Our target is the archaeal small ribosomal subunit protein uS10: MGKARIKLIGRDPKELDEVSKQIVEIAKGTGVPISGPIPLPTKKLIVATRKTPCGDGSDTYEKWQMRIHKRLIEIGGDERTLRQIMRVKVPDTVKIEITIS

Our starting binder is this nanobody: DVQLVESGGGLVQPGGSLRLSCAASGFTSSLEQESWFRQAPGKEREFIGAILIRKPLSYYAVSEKGRFTISRDNSKNTLYLQMNSLRPEDTAVYYCAARKRAEISISEKDVDYWGQGTLVTVSS

Computed backbone of the complex, before any changes:
């Protein structure tokens, strides 16, 4: 078994860091090699909404920004470790993508 | 009993994109994850990626380098495979698969249910 690259994706960096800590603790507990967590570039999403429904407010628009934060962790490919990571309680706002090589 | 039905296969030019669908029916509450495999002519069936039904977690074999994306619409019990930047070597029968256990595995021997397969041909 080679390596597993674990990418965590979410809107709240505190949630990402907490999930990252749990994964790191599991990897340390099972003794596999570990690298990270490394913050990856933040993706910005911009949404413009019309501000004024009536009156003389004209066509003014509000700009809302959403940031998508990411963390990368690499661990040695161990089936036991991956099984324990699968049991981590993950908020619905955090997405996990694993690449197995 | 669970039935999986793939659709969306066909002929596409190199560099093109294609989205495959897999509709699940029957006793789908027993399923924990769904996955895509493919089998090119004369080769063994290979794992592409999988997604857990009840947790926001997906996993992939590295061979596709991010050209393929798996997603699922839980309200429709439908699994998708988005394939981009298609190459002639992507020509294969693509299979939908499902498992009752949530453990990570890339082995076809751990699959509980198979679809019939859908043919994707990438050719000029």
């Amino acid at each position: 078994m080679g390596k597993a690259r674990i990418k965590l994706i979410g809107r709240d960096p505190k949630e990402l860091d907490e999930v990252s800590k749990q994964i790191v603790e599991i990897a340390k507990g099972t003794g596999v090699p570990i690298s990270g967590p490394i913050p990856l570039p933040t993706k910005k999403l911009i949404v413009a909404t019309r501000k004024t429904p009536c009156g003389d407010g004209s066509d003014t628009y509000e700009k809302w920004q959403m940031r998508i934060h990411k963390r990368l962790i690499e661990i040695g490919g161990d089936e036991r470790t991956l099984r324990q990571i699968m049991r981590v309680k993950v908020p619905d706002t955090v997405k996990i993508e694993i690449t197995i090589s | 009993d669970v039935q999986l039905v793939e659709s969306g296969g066909g002929l596409v030019q190199p560099g093109g994109s294609l989205r495959l669908s897999c509709a699940a029916s029957g006793f789908t509450s027993s399923l924990e994850q769904e996955s895509w495999f493919r089998q090119a002519p004369g080769k063994e069936r290979e794992f592409i990626g999988a997604i857990l039904i009840r947790k926001p977690l997906s996993y992939y074999a590295v061979s596709e380098k991010g050209r393929f994306t798996i997603s699922r619409d839980n309200s429709k019990n439908t699994l998708y495979l988005q394939m981009n930047s298609l190459r002639p070597e992507d020509t294969a029968v693509y299979y939908c698969a499902a498992r009752k256990r949530a453990e990570i595995s890339i082995s076809e021997k751990d699959v509980d249910y198979w679809g019939q397969g859908t043919l994707v041909t990438v050719s000029s």

Every structure and outcome we will see is a computational prediction, and none has been measured at the bench. Residues are numbered sequentially along each chain, not by an antibody scheme.

The site combines a target strand, Lys95 to Ser101, with a neighboring helix carrying Leu82, Arg83 and Met86. The binder's CDR2 and adjoining framework lie along that strand, making backbone hydrogen bonds to target Ile96, Ile98 and Ile100. Side chains from CDR2 and CDR3 meet the helix. Each trial alters the best design so far, which we will call the incumbent.

## Trial 1: Position 58

We begin with Ser58Phe in CDR2, which is computed to be unfavorable. The serine bonds to target Ile96 and Ile98 through its backbone. Phenylalanine has the same backbone atoms, yet the variant cannot be placed reliably, so we have no new contacts to explain the loss.

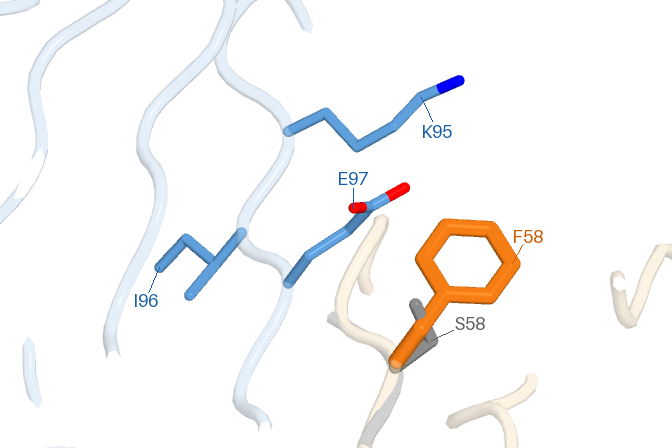
Ser58Phe, with the old side chain in gray, the new one in orange, and target Lys95, Ile96 and Glu97 in blue. Dashes in these pictures mark polar contacts in a single prediction; the text goes by what most predictions agree on, which may be fewer bonds.

## Trial 2: Position 102

Ala102Leu, in CDR3, gives a better predicted binder and becomes the incumbent. Alanine only grazes target Met86, whereas leucine rests against it. Binder Pro56 also picks up target Val90, while binder Glu103 loses its salt bridge to target Arg83. The added nonpolar contact plausibly outweighs that ion pair.

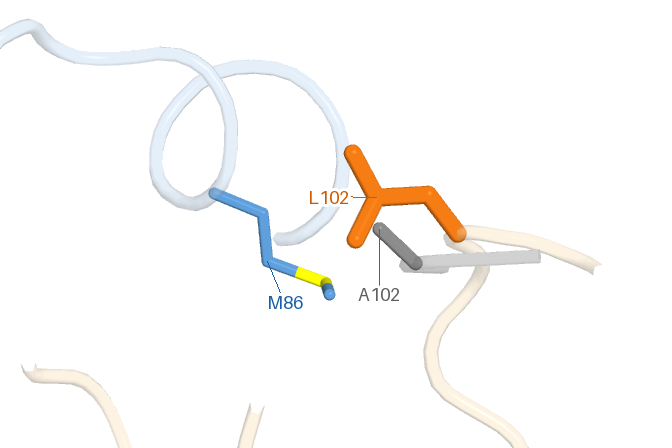
Ala102Leu beside target Met86.

## Trial 3: Position 57

Leu57Arg, back in CDR2, is predicted to be severely damaging. The leucine nestles among target Met86, Ile96 and Ile98, bridging helix and strand. With arginine, no dependable complex emerges, probably because a charge is costly to bury among such greasy neighbors.

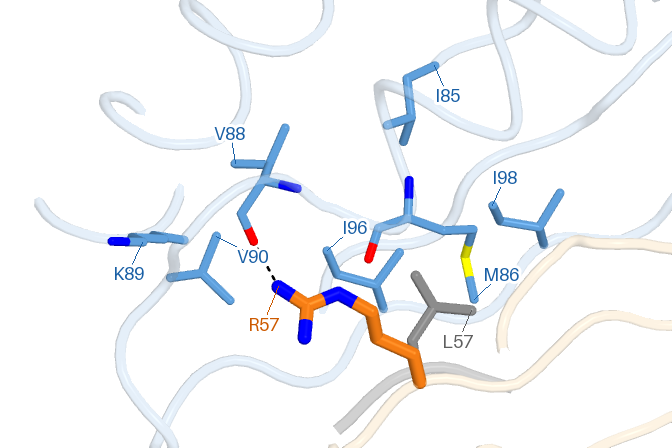
Leu57Arg among target residues including Met86, Ile96 and Ile98.

## Trial 4: Position 52

With Leu52Asn, we get a much poorer predicted binder. This CDR2 leucine lies against target Met86, and the asparagine variant has no clear docking arrangement. A polar amide is presumably a poor partner for the methionine's nonpolar surface.

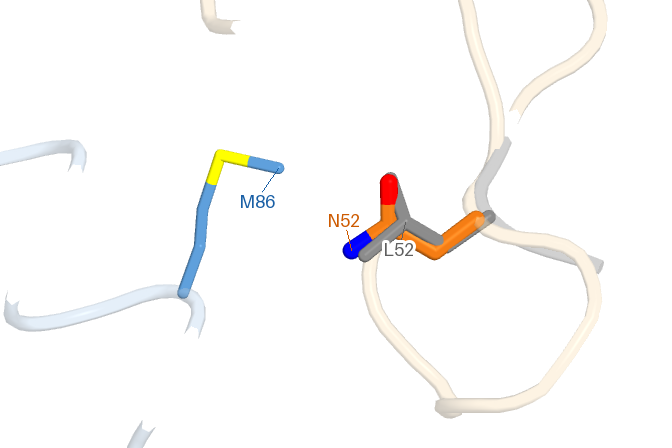
Leu52Asn next to target Met86.

## Trial 5: Position 58

Ser58Tyr is computed to be unfavorable. The backbone bonds to target Ile96 and Ile98 survive, and the ring adds contact with target Lys95 and Glu97, but binder Pro56 loses target Val90. Taken with the phenylalanine result, this suggests that a bulky ring here disturbs the loop's fit.

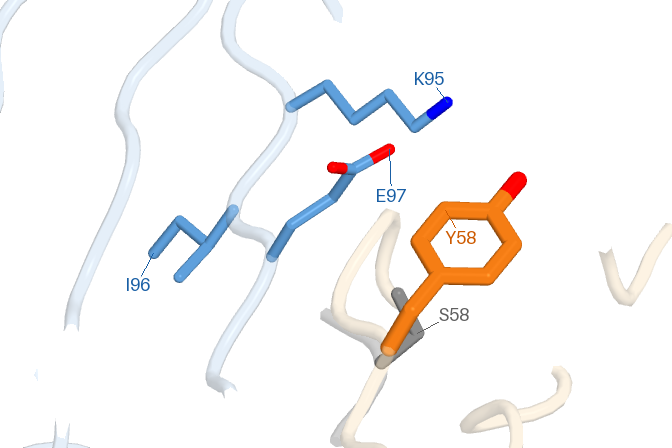
Ser58Tyr alongside target Lys95, Ile96 and Glu97.

## Trial 6: Position 59

Tyr59Phe removes a hydroxyl from CDR2 and is predicted to be highly damaging. The tyrosine leans on target Ile98 and Ile100, while the variant's placement is uncertain. The hydroxyl appears to matter, but it has no identified hydrogen bond to the target, so the contacts do not tell us why.

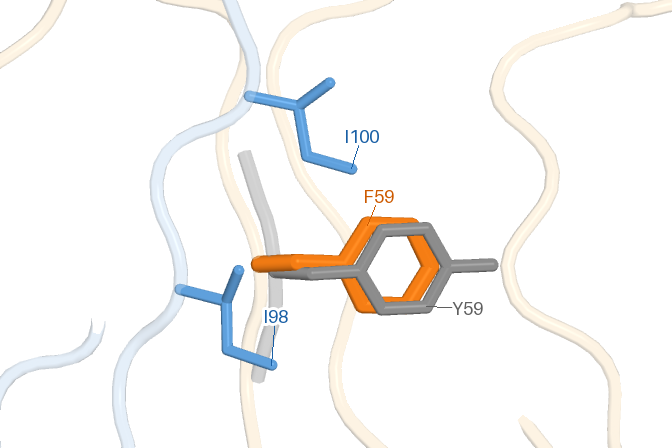
Tyr59Phe with target Ile98 and Ile100.

## Trial 7: Positions 58 and 104

Ser58Tyr + Ile104Val yields a poorer predicted binder. In CDR3, valine keeps the isoleucine's contacts with target Leu82 and Met86. The tyrosine again keeps its backbone bonds and meets target Lys95 and Glu97, and binder Pro56 again loses target Val90. Since Ser58Tyr is unfavorable alone, we cannot blame the valine.

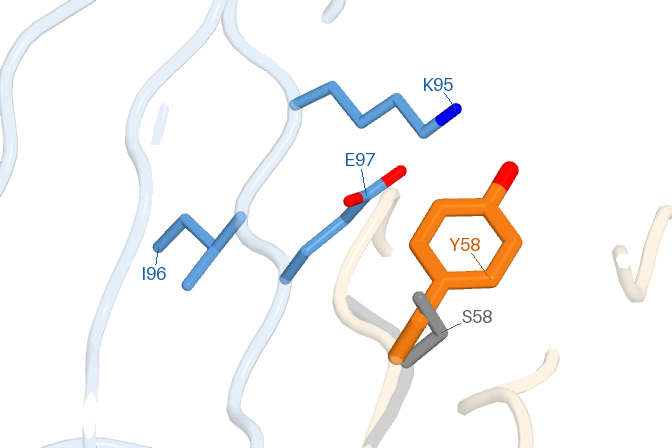
Ser58Tyr, one of the paired substitutions, near target Lys95, Ile96 and Glu97.

## Trial 8: Positions 52 and 55

The CDR2 pair Leu52Val + Lys55Met is computed to be strongly unfavorable. Both original residues engage target Met86: the leucine by packing, the lysine by a hydrogen bond to its backbone. Valine has less reach, and methionine's side chain cannot donate that bond. The variant has no trustworthy placement, and either substitution could be responsible.

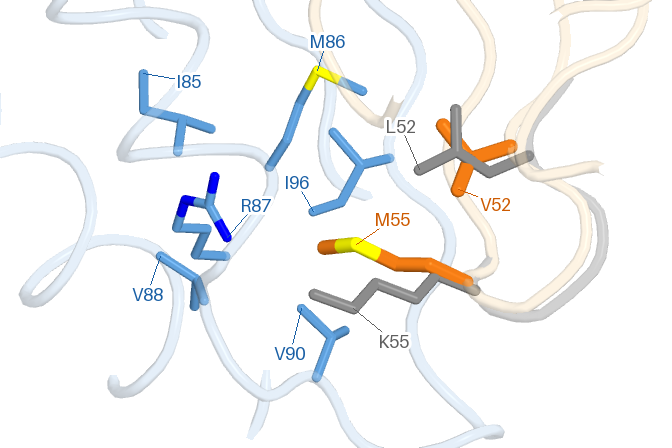
Leu52Val + Lys55Met around target Met86, Arg87 and their neighbors.

## Trial 9: Positions 55 and 56

Next comes Lys55Trp + Pro56Ser, a far poorer predicted binder. In the incumbent, the lysine bonds to target Met86, while the proline touches target Val90 and Val94 and pairs with the backbone of Ile96. How the variant docks is unresolved. Losing the amine, adding bulk or loosening the loop could each contribute.

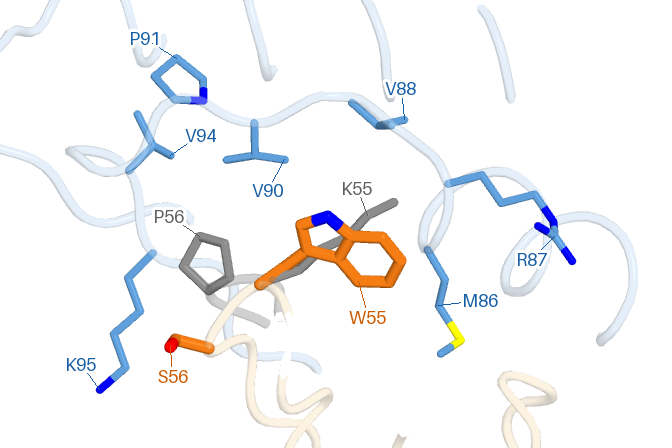
Lys55Trp + Pro56Ser laid onto the incumbent's pose, near target Met86, Val90 and Val94.

## Trial 10: Position 56

Pro56Ala is predicted to be tolerated, with no real gain, so the proline stays. Alanine keeps the backbone bond to target Ile96 and trades contact with target Val90 and Val94 for Lys95. The proline ring seems dispensable, and losing the Val90 contact need not be costly in itself.

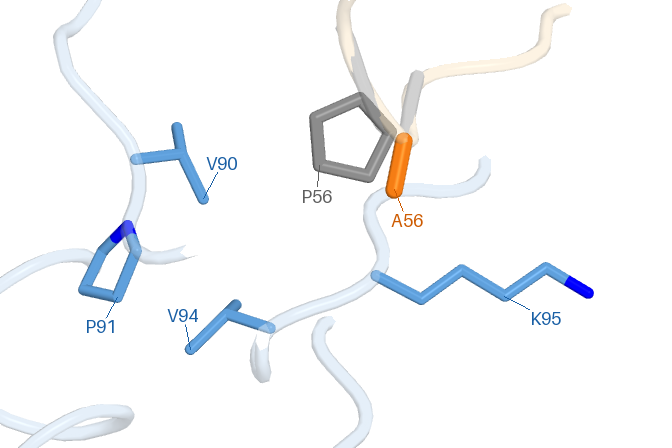
Pro56Ala beside target Val90, Pro91, Val94 and Lys95.

## Trial 11: Position 59

For Tyr59Arg, the computed effect is very unfavorable. The ring that covers target Ile98 and Ile100 gives way to a flexible, charged chain, and no convincing complex results. Since phenylalanine also fails, this position may need both ring and hydroxyl.

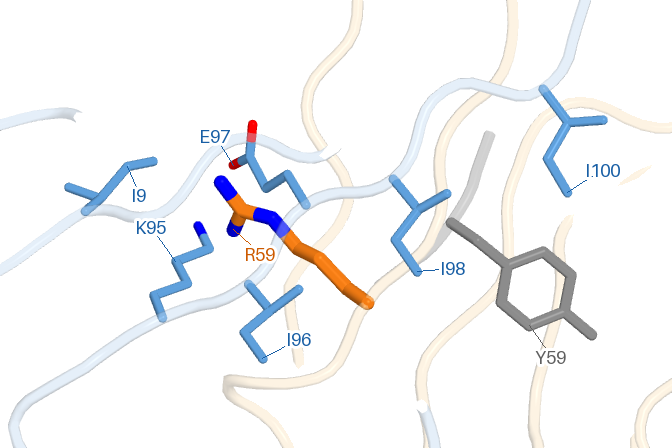
Tyr59Arg superimposed on the incumbent's pose, with target residues including Glu97, Ile98 and Ile100.

## Trial 12: Position 55

Lys55Met, now on its own, is predicted to be severely damaging. Methionine is similar in length but lacks the amine that bonds to the backbone of target Met86, and the binder's position becomes uncertain. That polar contact is probably important. This substitution would suffice to explain trial 8, leaving the effect of Leu52Val unknown.

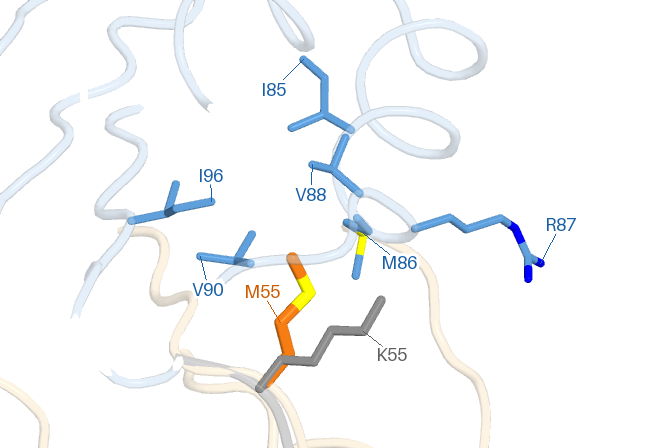
Lys55Met near target Met86, Arg87 and Val88.

## Trial 13: Position 106

Ile106Glu, in CDR3, makes a poorer predicted binder. Isoleucine has no consistent target contact here. Glutamate just brushes target Ile100, and binder Tyr60 gains contact with target Glu97. A carboxylate may be unwelcome beside a nonpolar residue, though so faint a contact is thin evidence.

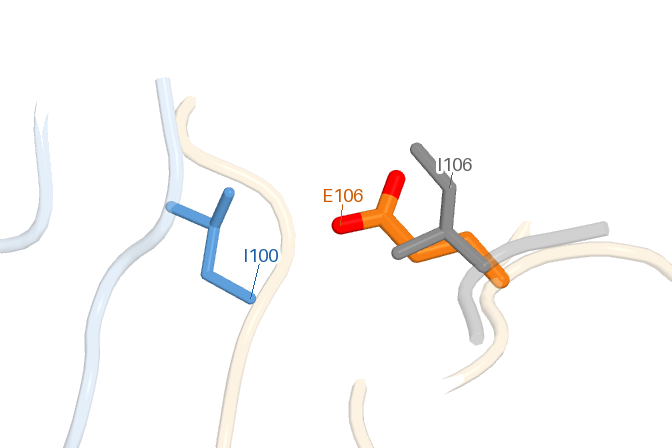
Ile106Glu with target Ile100.

## Trial 14: Position 104

Ile104Asp is computed to be strongly unfavorable. The isoleucine sits against target Leu82 and Met86, and the aspartate variant finds no well-defined fit. We can infer that a short, charged side chain is a bad match for this hydrophobic face of the helix.

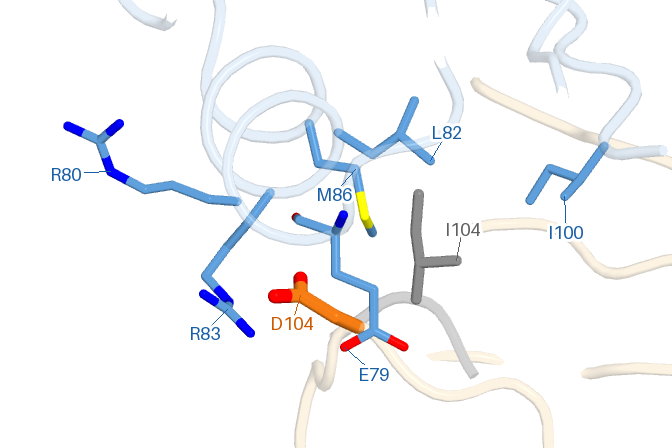
Ile104Asp overlaid on the incumbent's pose, facing target Glu79, Leu82, Arg83 and Met86.

## Trial 15: Positions 57 and 106

Leu57Ile + Ile106Met is predicted to be advantageous, and both substitutions join Ala102Leu in the incumbent. Binder Ile57 keeps target Met86 and Ile96 but gives up Ile98. Binder Met106 reaches target Ile100, where its predecessor had no stable contact. Meanwhile, target Met86 gains binder Tyr59 as a partner and loses binder Leu102. The hydrophobic cluster seems to repack, and we cannot credit either substitution separately.

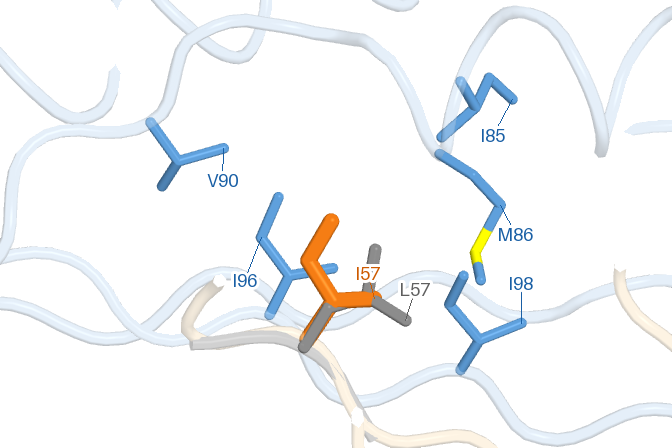
Leu57Ile, one of the paired substitutions, among target Met86, Ile96 and Ile98.

## Trial 16: Position 57

Ile57Lys produces a much poorer predicted binder. The isoleucine fits against target Met86 and Ile96, whereas the lysine variant cannot be docked with any certainty. As with arginine, the likely problem is a charge in the nonpolar space between helix and strand.

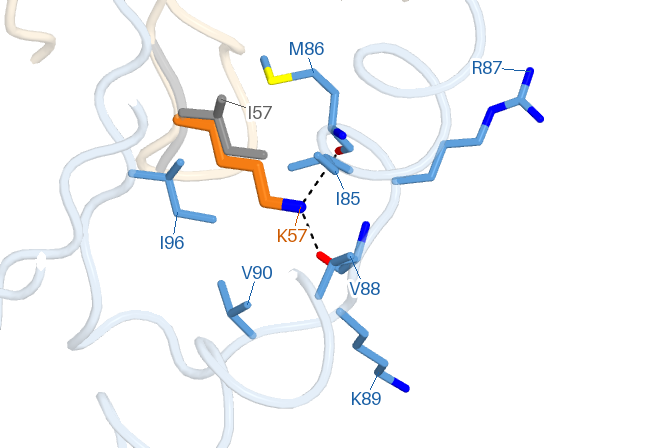
Ile57Lys amid target Ile85, Met86, Val90 and Ile96.

## Trial 17: Position 104

Ile104Phe is computed to be favorable, and we carry it forward. The ring retains target Leu82 and Met86 and extends to target Met1, Glu79 and Ile100. A larger hydrophobic side chain apparently fills space that isoleucine leaves open, touching helix and strand at once.

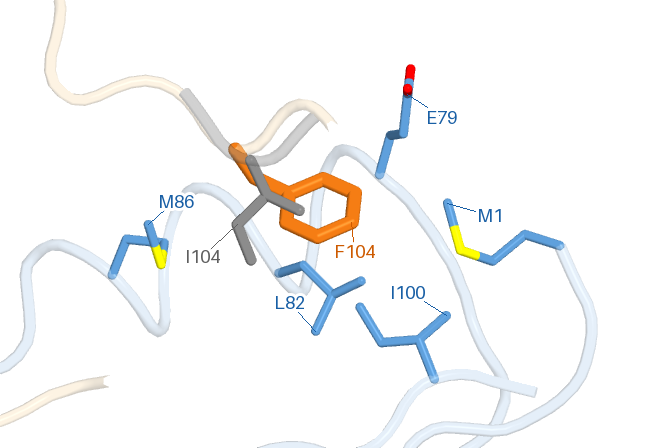
Ile104Phe with target Met1, Glu79, Leu82, Met86 and Ile100.

## Trial 18: Position 58

Ser58Met is predicted to be tolerated but about neutral, so the incumbent stands. Methionine preserves the backbone bonds to target Ile96 and Ile98 and adds contact with target Lys95 and Glu97, while binder Phe104 gains target Arg83. A flexible chain may fit more easily than the rings did, although those were tried in earlier designs. Extra contacts do not guarantee a better prediction.

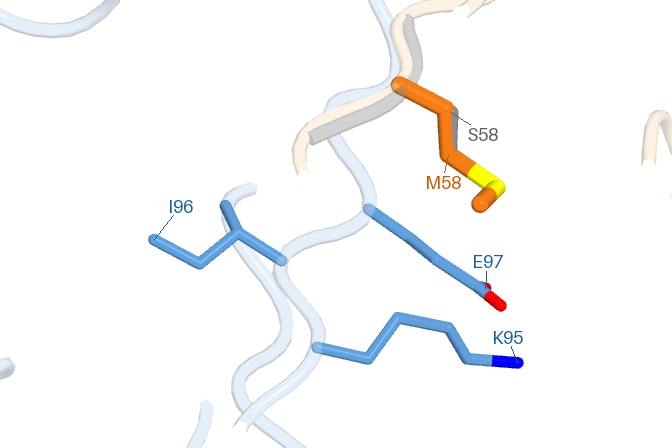
Ser58Met alongside target Lys95, Ile96 and Glu97.

## What the predictions favor

The best design carries Leu57Ile + Ala102Leu + Ile104Phe + Ile106Met. It is a far better predicted binder than the start, with a confidently modelled interface.

Here is its sequence: DVQLVESGGGLVQPGGSLRLSCAASGFTSSLEQESWFRQAPGKEREFIGAILIRKPISYYAVSEKGRFTISRDNSKNTLYLQMNSLRPEDTAVYYCAARKRLEFSMSEKDVDYWGQGTLVTVSS

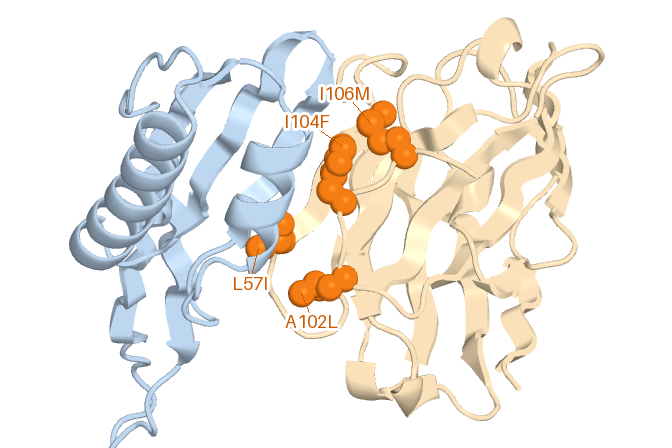
The whole final complex, with the target in pale blue, the binder in pale orange, and side chains that differ from the start as orange spheres.

So what does this target want? The predictions favor a binder that pairs with the target strand through the backbone of positions 56, 58, 60 and 62. There is some latitude in the side chains: proline or alanine serves at 56, and serine or methionine at 58.

Around that pairing, they favor hydrophobic cover for target Leu82, Met86 and the strand's isoleucines. On the binder, this means leucine at 52, a branched nonpolar residue at 57 and phenylalanine at 104. Methionine at 106 is supported only together with isoleucine at 57. Leucine at 102 helps when introduced, although its direct contact does not persist.

Two binder residues look worth keeping as they are: Lys55, which in the final design bonds to the backbone of target Met86 and Arg87, and Tyr59, which lies against target Met86 and Ile98. The things to avoid, on these predictions, are a positive charge at binder position 57, a negative charge at 104 or 106, a polar amide at 52, and an aromatic ring at 58.